# Side-chain replacements in a nanobody designed against Q9W197

The target was the protein with UniProt accession Q9W197, or a domain of it.

Target sequence: RLRLQDIPALTQDHCRMRDPAEVERIINEFVIGGPERMQIVSDFDYTITKQRTEDGGAVPSSFGIFNACQSLPENFKAETDKLYHKYRPIEIDPHMPIAEKVQYMIEWWTKSGELTSGFPFDQSEIDQIASKYTHALRDRTHEFFADLQRLGIPTLVFSAGLGNSVVSVLRQANVLHPNVKVVSNFLQFRDGLLDGFQQPMIHTFNKNETVLNETSEYYDLVHTRDHIIVMGDSIGDADMASGVPASSHIMKIGFLFDHVEANMKKYMDTFDIVLVDDQTMDVPRTLLSLIEKQHKLNLE

Starting nanobody, numbered sequentially along the chain: EVQLVESGGGLVQPGGSLRLSCAASGFTFSPVYYIGWVRRAPGKGEELVAYIYPSSGDTWYADSVKGRFTISADISKNTAYLQMNSLRVEDTAVYYCARGAPVFWKTFAFDYWGQGTLVTVSS

Backbone model:
């Protein structure tokens, strides 16, 4: 039986927990179940990618990669920026009811699709831009995904961003192994022209069982793999696995980078582990190592 | 209907070479598909040996074969290949070609499998 005090990665000052005893309990359940009961559900933007490069530079979102493509119409970025400035404050408004926000997210999506229609686009431009950011993944991401593949752990990258960018970055970083699946918003093409985005729309407030209910394979995985690590950088990410049975064990890891003092209480109330200013995969990797090594020792 | 047909297996001495082919039909190589070679030795589980994203050329190799095996694809022939050099007795297995995708999937890693081709490495 493992104790948190004997796990150095989990005792560092930047690693925060509202209920350390619950974290310890879940880790020990994961160890009992072993790798065969594990699955990972992770956001992409600022969860697998860094918040900042080592030199302090910005890391683009998956939509930011698309918006940097040169074959886009001259005014495309300006028009998408207008939509962003209109809807982003609504998305993050702490007081507006979620039901009302959903109507605005549908509006934002619809208008973005209209802007992203009716012109030719060379998808290889996304690969060209994405190649510049394969080094902007969290430290030890390559090792983390290699461990997941070796252990046969299904890994869902669940993103409300642009899936074409997500796939391109992950593939070019050599981490998009067969155990990794991507659910996101993808470009749609009709007769060689962009035709908005594929359905269904994924936004901050439906990135959960609502979207995944349209994919029966996810719920089949949950029935056989009921030990889940969820990783995200925003409060909404904590619910990415909320459709699983009540008997499931879920470890929720939140990466907190912006407005740390203002957000700490909310993150601590939402995530089981909150990692402050941590741009690595070291905590998730430590969990995998414990699950594999201690499970093997228990089977001796 | 999706089909994968392996060929090129056989008996070879240690240190020898073989080239496996995987002819695909019922789909074309596109950016979302990867083709993998999975081997199963007697009494052992499955081992993913290598995979390729044929459209981009991105490849991966298991440590057990790195430097000895090369995976490739010919988009015009809709065929993937596994060049196996410096073969060892432990490479003896049935080798399966398999297809998967990160965005359209029915199962964990691969949704379509070939019937396999036997490679025997023996002195």
């Amino acid at each position: 039986r493992l104790r948190l005090q004997d796990i150095p990665a989990l005792t560092q000052d930047h690693c925060r927990m509202r209920d350390p005893a619950e974290v310890e309990r879940i880790i020990n359940e994961f160890v009992i179940g072993g790798p065969e009961r594990m699955q990972i559900v992770s956001d992409f933007d600022y969860t697998i990618t860094k918040q900042r490069t080592e030199d302090g530079g910005a890391v683009p979102s998956s939509f930011g990669i698309f918006n940097a493509c040169q074959s886009l119409p001259e005014n495309f970025k300006a028009e998408t920026d207008k939509l962003y400035h209109k809807y982003r404050p609504i998305e993050i408004d702490p007081h507006m009811p979620i039901a009302e926000k959903v109507q605005y997210m549908i509006e934002w999506w619809t208008k973005s699709g209209e802007l992203t229609s009716g012109f030719p686009f060379d998808q290889s431009e996304i690969d060209q831009i994405a190649s510049k950011y394969t080094h902007a993944l969290r430290d030890r991401t390559h090792e983390f995904f290699a461990d997941l593949q070796r252990l046969g752990i299904p890994t869902l990258v669940f993103s409300a961003g642009l899936g074409n960018s997500v796939v391109s970055v992950l593939r070019q970083a050599n981490v998009l192994h067969p155990n990794v699946k991507v659910v996101s918003n993808f470009l749609q093409f009709r007769d060689g022209l962009l035709d908005g985005f594929q359905q269904p729309m994924i936004h901050t407030f439906n990135k959960n069982e609502t979207v995944l209910n349209e994919t029966s394979e996810y719920y089949d995985l949950v029935h056989t793999r009921d030990h889940i690590i969820v990783m995200g950088d925003s409060i909404g990410d904590a619910d990415m696995a909320s459709g699983v049975p009540a008997s499931s064990h879920i470890m929720k890891i939140g990466f907190l980078f912006d407005h740390v003092e203002a957000n700490m209480k909310k993150y601590m109330d939402t995530f089981d582990i909150v990692l402050v200013d941590d741009q690595t995969m070291d905590v998730p990797r430590t969990l995998l190592s414990l699950i594999e090594k201690q499970h093997k020792l228990n089977l001796e | 209907e999706v089909q994968l047909v392996e060929s090129g297996g056989g008996l070879v001495q240690p240190g020898g070479s073989l080239r496996l082919s995987c002819a695909a039909s019922g789909f074309t190589f596109s950016p979302v598909y990867y083709i993998g070679w999975v081997r199963r030795a007697p009494g052992k589980g499955e081992e993913l040996v290598a995979y390729i994203y044929p459209s981009s050329g991105d490849t991966w190799y298991a440590d057990s074969v790195k430097g000895r095996f090369t995976i490739s694809a010919d988009i015009s022939k809709n065929t993937a290949y596994l060049q196996m050099n410096s073969l060892r007795v432990e490479d003896t297995a049935v080798y399966y070609c398999a297809r998967g995708a990160p965005v359209f999937w029915k199962t964990f890693a691969f949704d379509y499998w070939g019937q396999g081709t036997l490679v025997t490495v023996s002195s």

All structures and effects on binding described here were inferred by computation, not observed.

## 1. Candidate F108V

The replacement F108V shortened a CDR3 residue that lay against target P154 and N179. It was expected to reduce affinity greatly, and the starting nanobody remained the working design. No reliable pose emerged, perhaps because valine could not cover the surface that the ring had occupied.

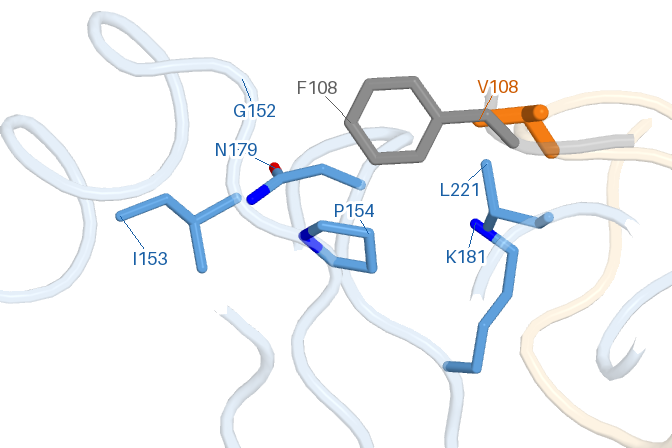
F108V near target P154, N179, K181 and L221, with the old side chain in gray, the new one in orange and target residues in blue. The close-ups each come from a single predicted structure, whose polar contacts are dashed; some don't hold up in repeat predictions, and the text doesn't count them.

## 2. Candidate P102L

In CDR3, P102 rested on target L176 and shared a backbone hydrogen bond with target V182. P102L was far inferior by the score and was dropped. Leucine kept both interactions and reached target V167, while binder W105 and F108 gained contacts. However, binder Y53 and A109 lost their packing against target L176 and P178, respectively. Proline's rigidity may have mattered more than added reach.

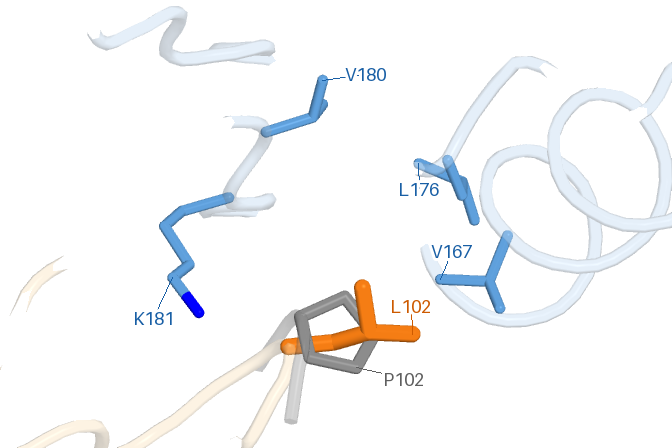
P102L beside target V167, L176, V180 and K181.

## 3. Candidate F104H

F104H altered a CDR3 residue that only grazed target Q198. The replacement was expected to help, and it entered the working design. Histidine made the same marginal contact, so the contacts did not explain the gain, although a more polar ring might suit a position with little to bury it.

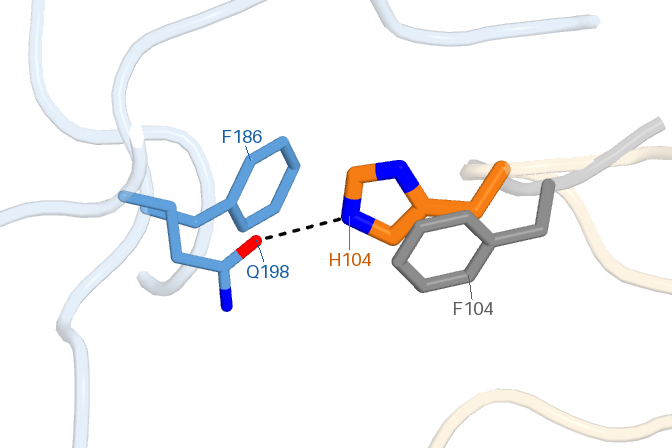
F104H near target F186 and Q198.

## 4. Candidate D58H, W105E

D58H removed a CDR2 salt bridge to target R171, and W105E removed a CDR3 ring that lay on target K181 and V183. Together they were inferior by the score, and neither was kept. Binder H58 met target Q172 instead, while binder E105 contacted target N213 and Y218 and bonded through its backbone to target S216. Neighbouring CDR3 residues also gained contacts in that region, which apparently did not make up for the losses.

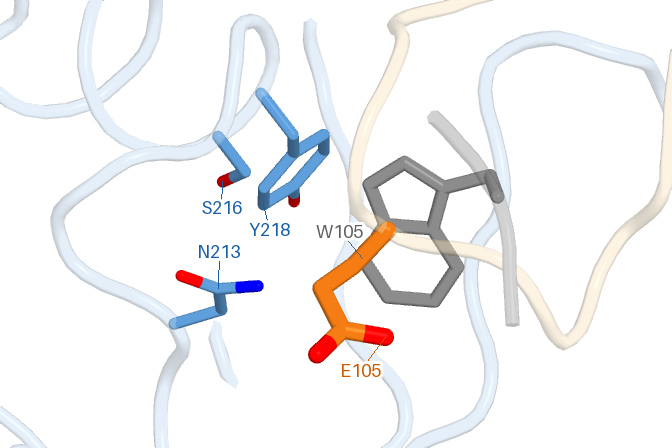
W105E with target N213, S216 and Y218, the old binder superimposed on the new pose.

## 5. Candidate V103N

V103N placed an amide where a CDR3 valine had touched target F186. It was expected to hurt severely, so valine stayed. The complex could not be modelled with confidence. A nonpolar side chain probably made a better partner for the aromatic ring, at least in this sequence context.

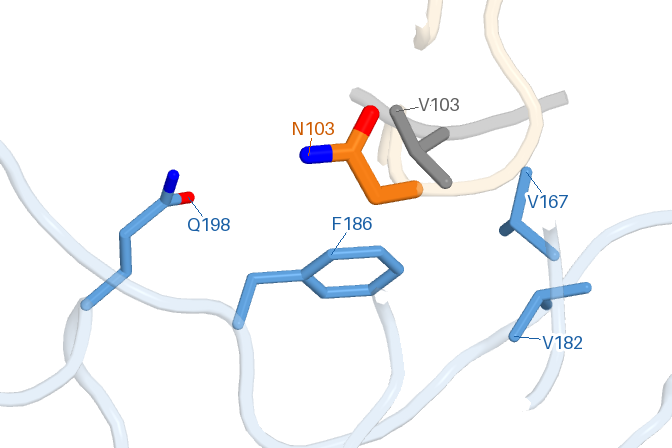
V103N among target V167, V182, F186 and Q198.

## 6. Candidate D58N, F108W

D58N neutralized the binder's salt-bridge partner for target R171. F108W enlarged the CDR3 ring, which in the working design contacted target P154, N179, K181 and L221. The pair was expected to enhance affinity, and both were carried forward.

Binder N58 still leaned on target R171 and formed a hydrogen bond to target N174. Binder W108 retained the old contacts, extended to target T155 and Y218, and hydrogen-bonded to the backbone of target N179, while its own backbone bonded to target K181. The broad indole plausibly filled this patch better, but neither replacement was tested alone.

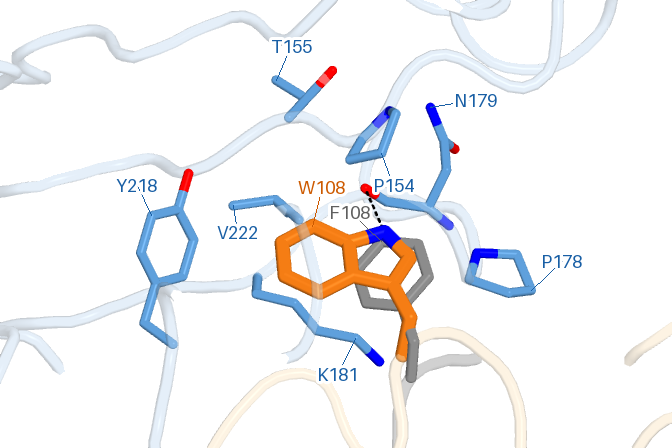
F108W amid target P154, T155, N179, K181 and Y218.

## 7. Candidate Y53D, A101D, A109N

Y53D removed a CDR2 ring that lay against target R171 and L176 and hydrogen-bonded to the latter's backbone. In CDR3, A101D changed a residue whose backbone bonded to target K181, and A109N one that brushed target P178 and K181. By the score this candidate was far inferior, and the working design stood. No dependable pose was obtained. Lost aromatic packing, buried charge or crowding could each have contributed.

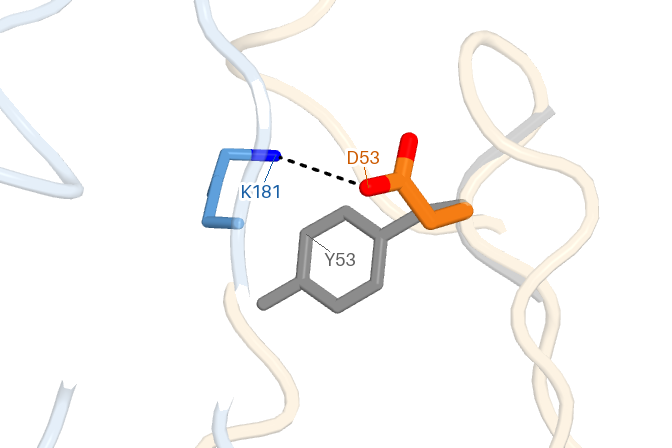
Y53D with target K181, the old binder overlaid on the new pose.

## 8. Candidate Y34E, N58D

Y34E replaced a CDR1 tyrosine that covered target P178 and hydrogen-bonded to target K181. N58D restored aspartate where the binder's asparagine had engaged target R171 and N174. A large reduction in affinity was expected, and both were discarded. The binder's placement was uncertain. Since aspartate had been compatible with earlier poses, a glutamate facing the nonpolar target proline was the likelier cause, though it was not isolated.

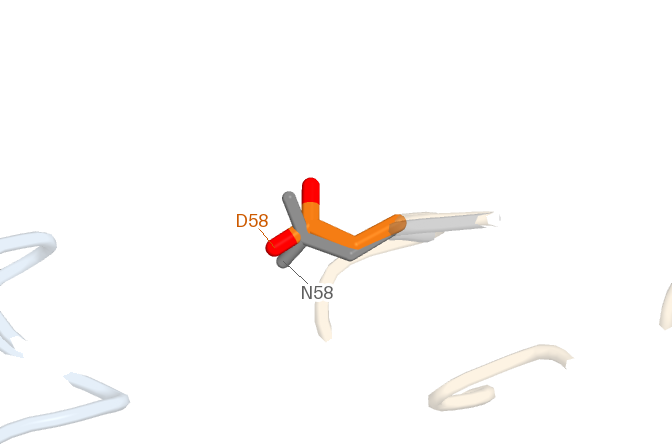
N58D, with the old binder laid over the new pose and no target residue near enough to draw.

## 9. Candidate P31A

The backbone of P31, in CDR1, formed a hydrogen bond with target R171. P31A was expected to hurt greatly and was not retained. It yielded no trustworthy pose. Alanine could in principle make the same bond, so proline may have served to shape the loop.

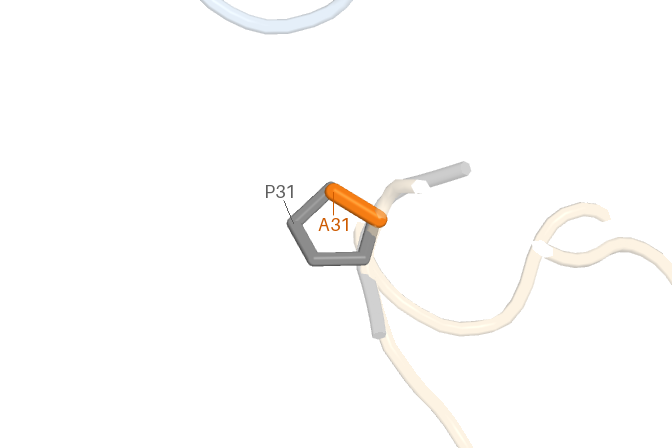
P31A, with the old binder superimposed on the new pose and no target residue within drawing range.

## 10. Candidate Y34Q, V103N, W108E

Y34Q changed the binder's partner for target P178 and K181, V103N its partner for target F186, and W108E the ring spanning the patch between target P154 and L221. The combination was inferior by the score and left the working design unchanged.

Binder Q34 and N103 still touched target P178 and F186, respectively, but Q34 lacked the tyrosine's hydrogen bond. Binder E108 kept only its contact with target L221 and backbone bond to target K181, and binder N58 and W60 lost hydrogen bonds. Reduced packing was a plausible cause. The contacts did not explain why the penalty was milder than that of V103N alone in an earlier background.

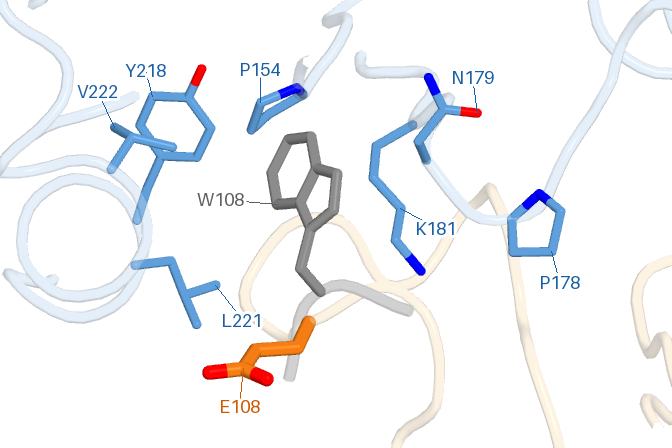
W108E amid target P154, N179, K181, Y218 and L221.

## 11. Candidate A101N, T107S, A109G

A101N, T107S and A109G all fell in CDR3. Binder A101 had bonded through its backbone to target K181, binder T107 had skimmed target K181 and L221, and binder A109 had skimmed target P178 and K181. Superior by the score, this candidate became the working design.

Binder N101 and S107 behaved like their predecessors, whereas binder G109 gained a backbone-to-backbone hydrogen bond with target P178. Binder W108 reached target L156 and V180 but lost its backbone bond to target K181. Smaller neighbours may have let the tryptophan settle closer, although no single replacement could be credited.

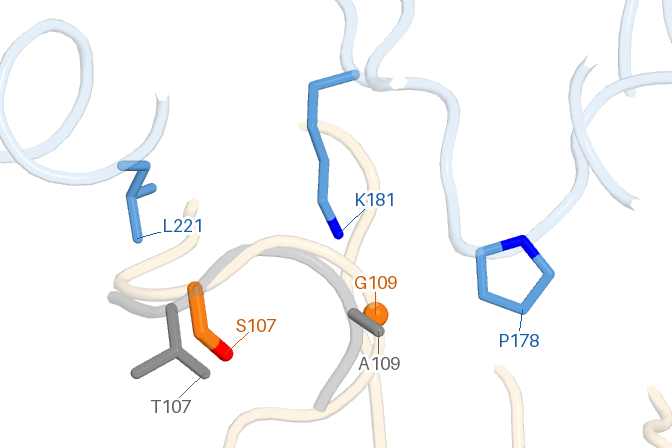
A109G and T107S beside target P178, K181 and L221.

## 12. Candidate Y34L

Y34L substituted leucine for the CDR1 tyrosine that contacted target P178 and K181. Affinity was expected to stay about the same, and tyrosine was retained. Leucine preserved the packing on target P178 without the hydrogen bond to target K181, and several contacts shifted elsewhere. This suggested that nonpolar coverage mattered more here than the hydroxyl.

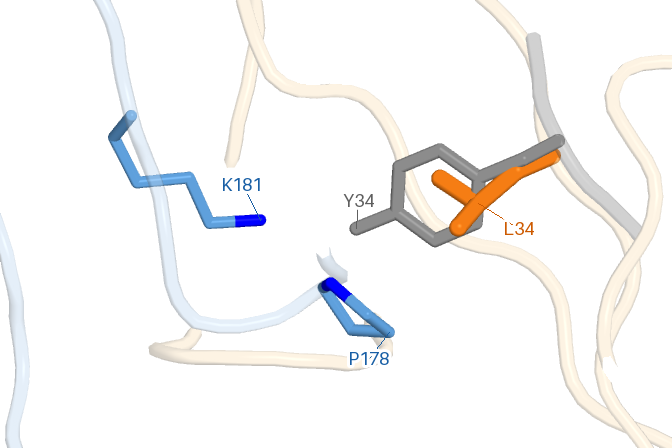
Y34L next to target P178 and K181.

## 13. Candidate H104L

H104L changed the CDR3 histidine that lightly touched target Q198. It was expected to reduce affinity, so histidine remained. Leucine gained a backbone hydrogen bond to target K181, but among other shifts binder W108 withdrew from target L156 and V180. Histidine had thus outscored both phenylalanine and leucine, consistent with a preference for polarity.

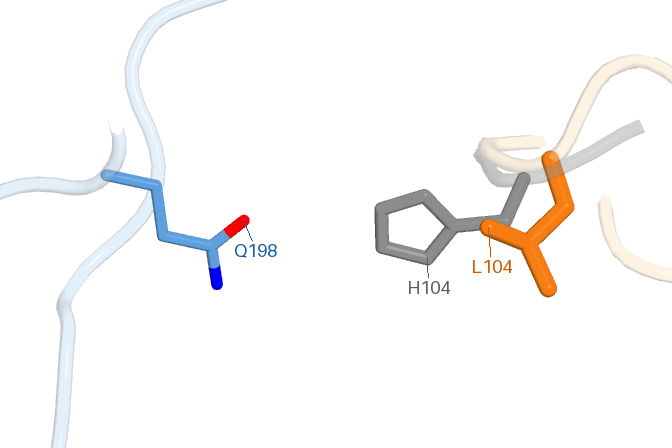
H104L near target Q198.

## 14. Candidate K106F

K106F put an aromatic ring in place of a CDR3 lysine at the fringe of target E217 and L221. The replacement was expected to hurt and was set aside. Binder F106 and W108 formed backbone hydrogen bonds to target E217, yet binder W105 lost target Y218 and binder W108 lost target L156. Lysine's charge may have better suited the nearby glutamate.

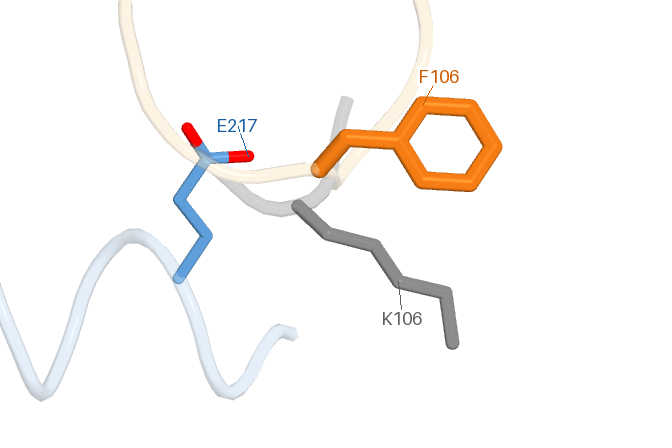
K106F beside target E217.

## What the predictions favored

The best design was candidate 11, which carried D58N, A101N, F104H, T107S, F108W and A109G. It was far superior to the start by the score, and its interface was predicted with confidence.

Final sequence: EVQLVESGGGLVQPGGSLRLSCAASGFTFSPVYYIGWVRRAPGKGEELVAYIYPSSGNTWYADSVKGRFTISADISKNTAYLQMNSLRVEDTAVYYCARGNPVHWKSWGFDYWGQGTLVTVSS

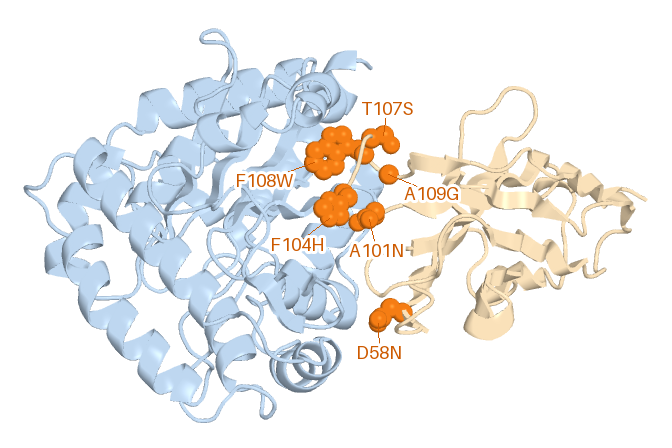
The whole final complex, with the target in pale blue, the binder in pale orange and side chains differing from the start as orange spheres.

The predictions favored a large aromatic residue at binder position 108, where tryptophan spanned target P154 to L156, N179 to K181, and helical Y218, L221 and V222. In the best CDR3 it was flanked by small residues, with proline at 102 against target L176 and V182, valine at 103 against target F186, histidine at 104, tryptophan at 105 and lysine at 106.

Target P178 was surrounded by binder Y34, L48, Y51 and F110, and leucine served about equally well at 34. Target R171 was met by binder P31, Y53 and N58, with no salt bridge required.

The predictions disfavored replacing binder proline 31 or 102, shrinking residue 108, and placing asparagine at 103 or hydrophobic residues at 104 or 106. Candidates that exchanged interface aromatics for acids also scored poorly, although those replacements always came with others.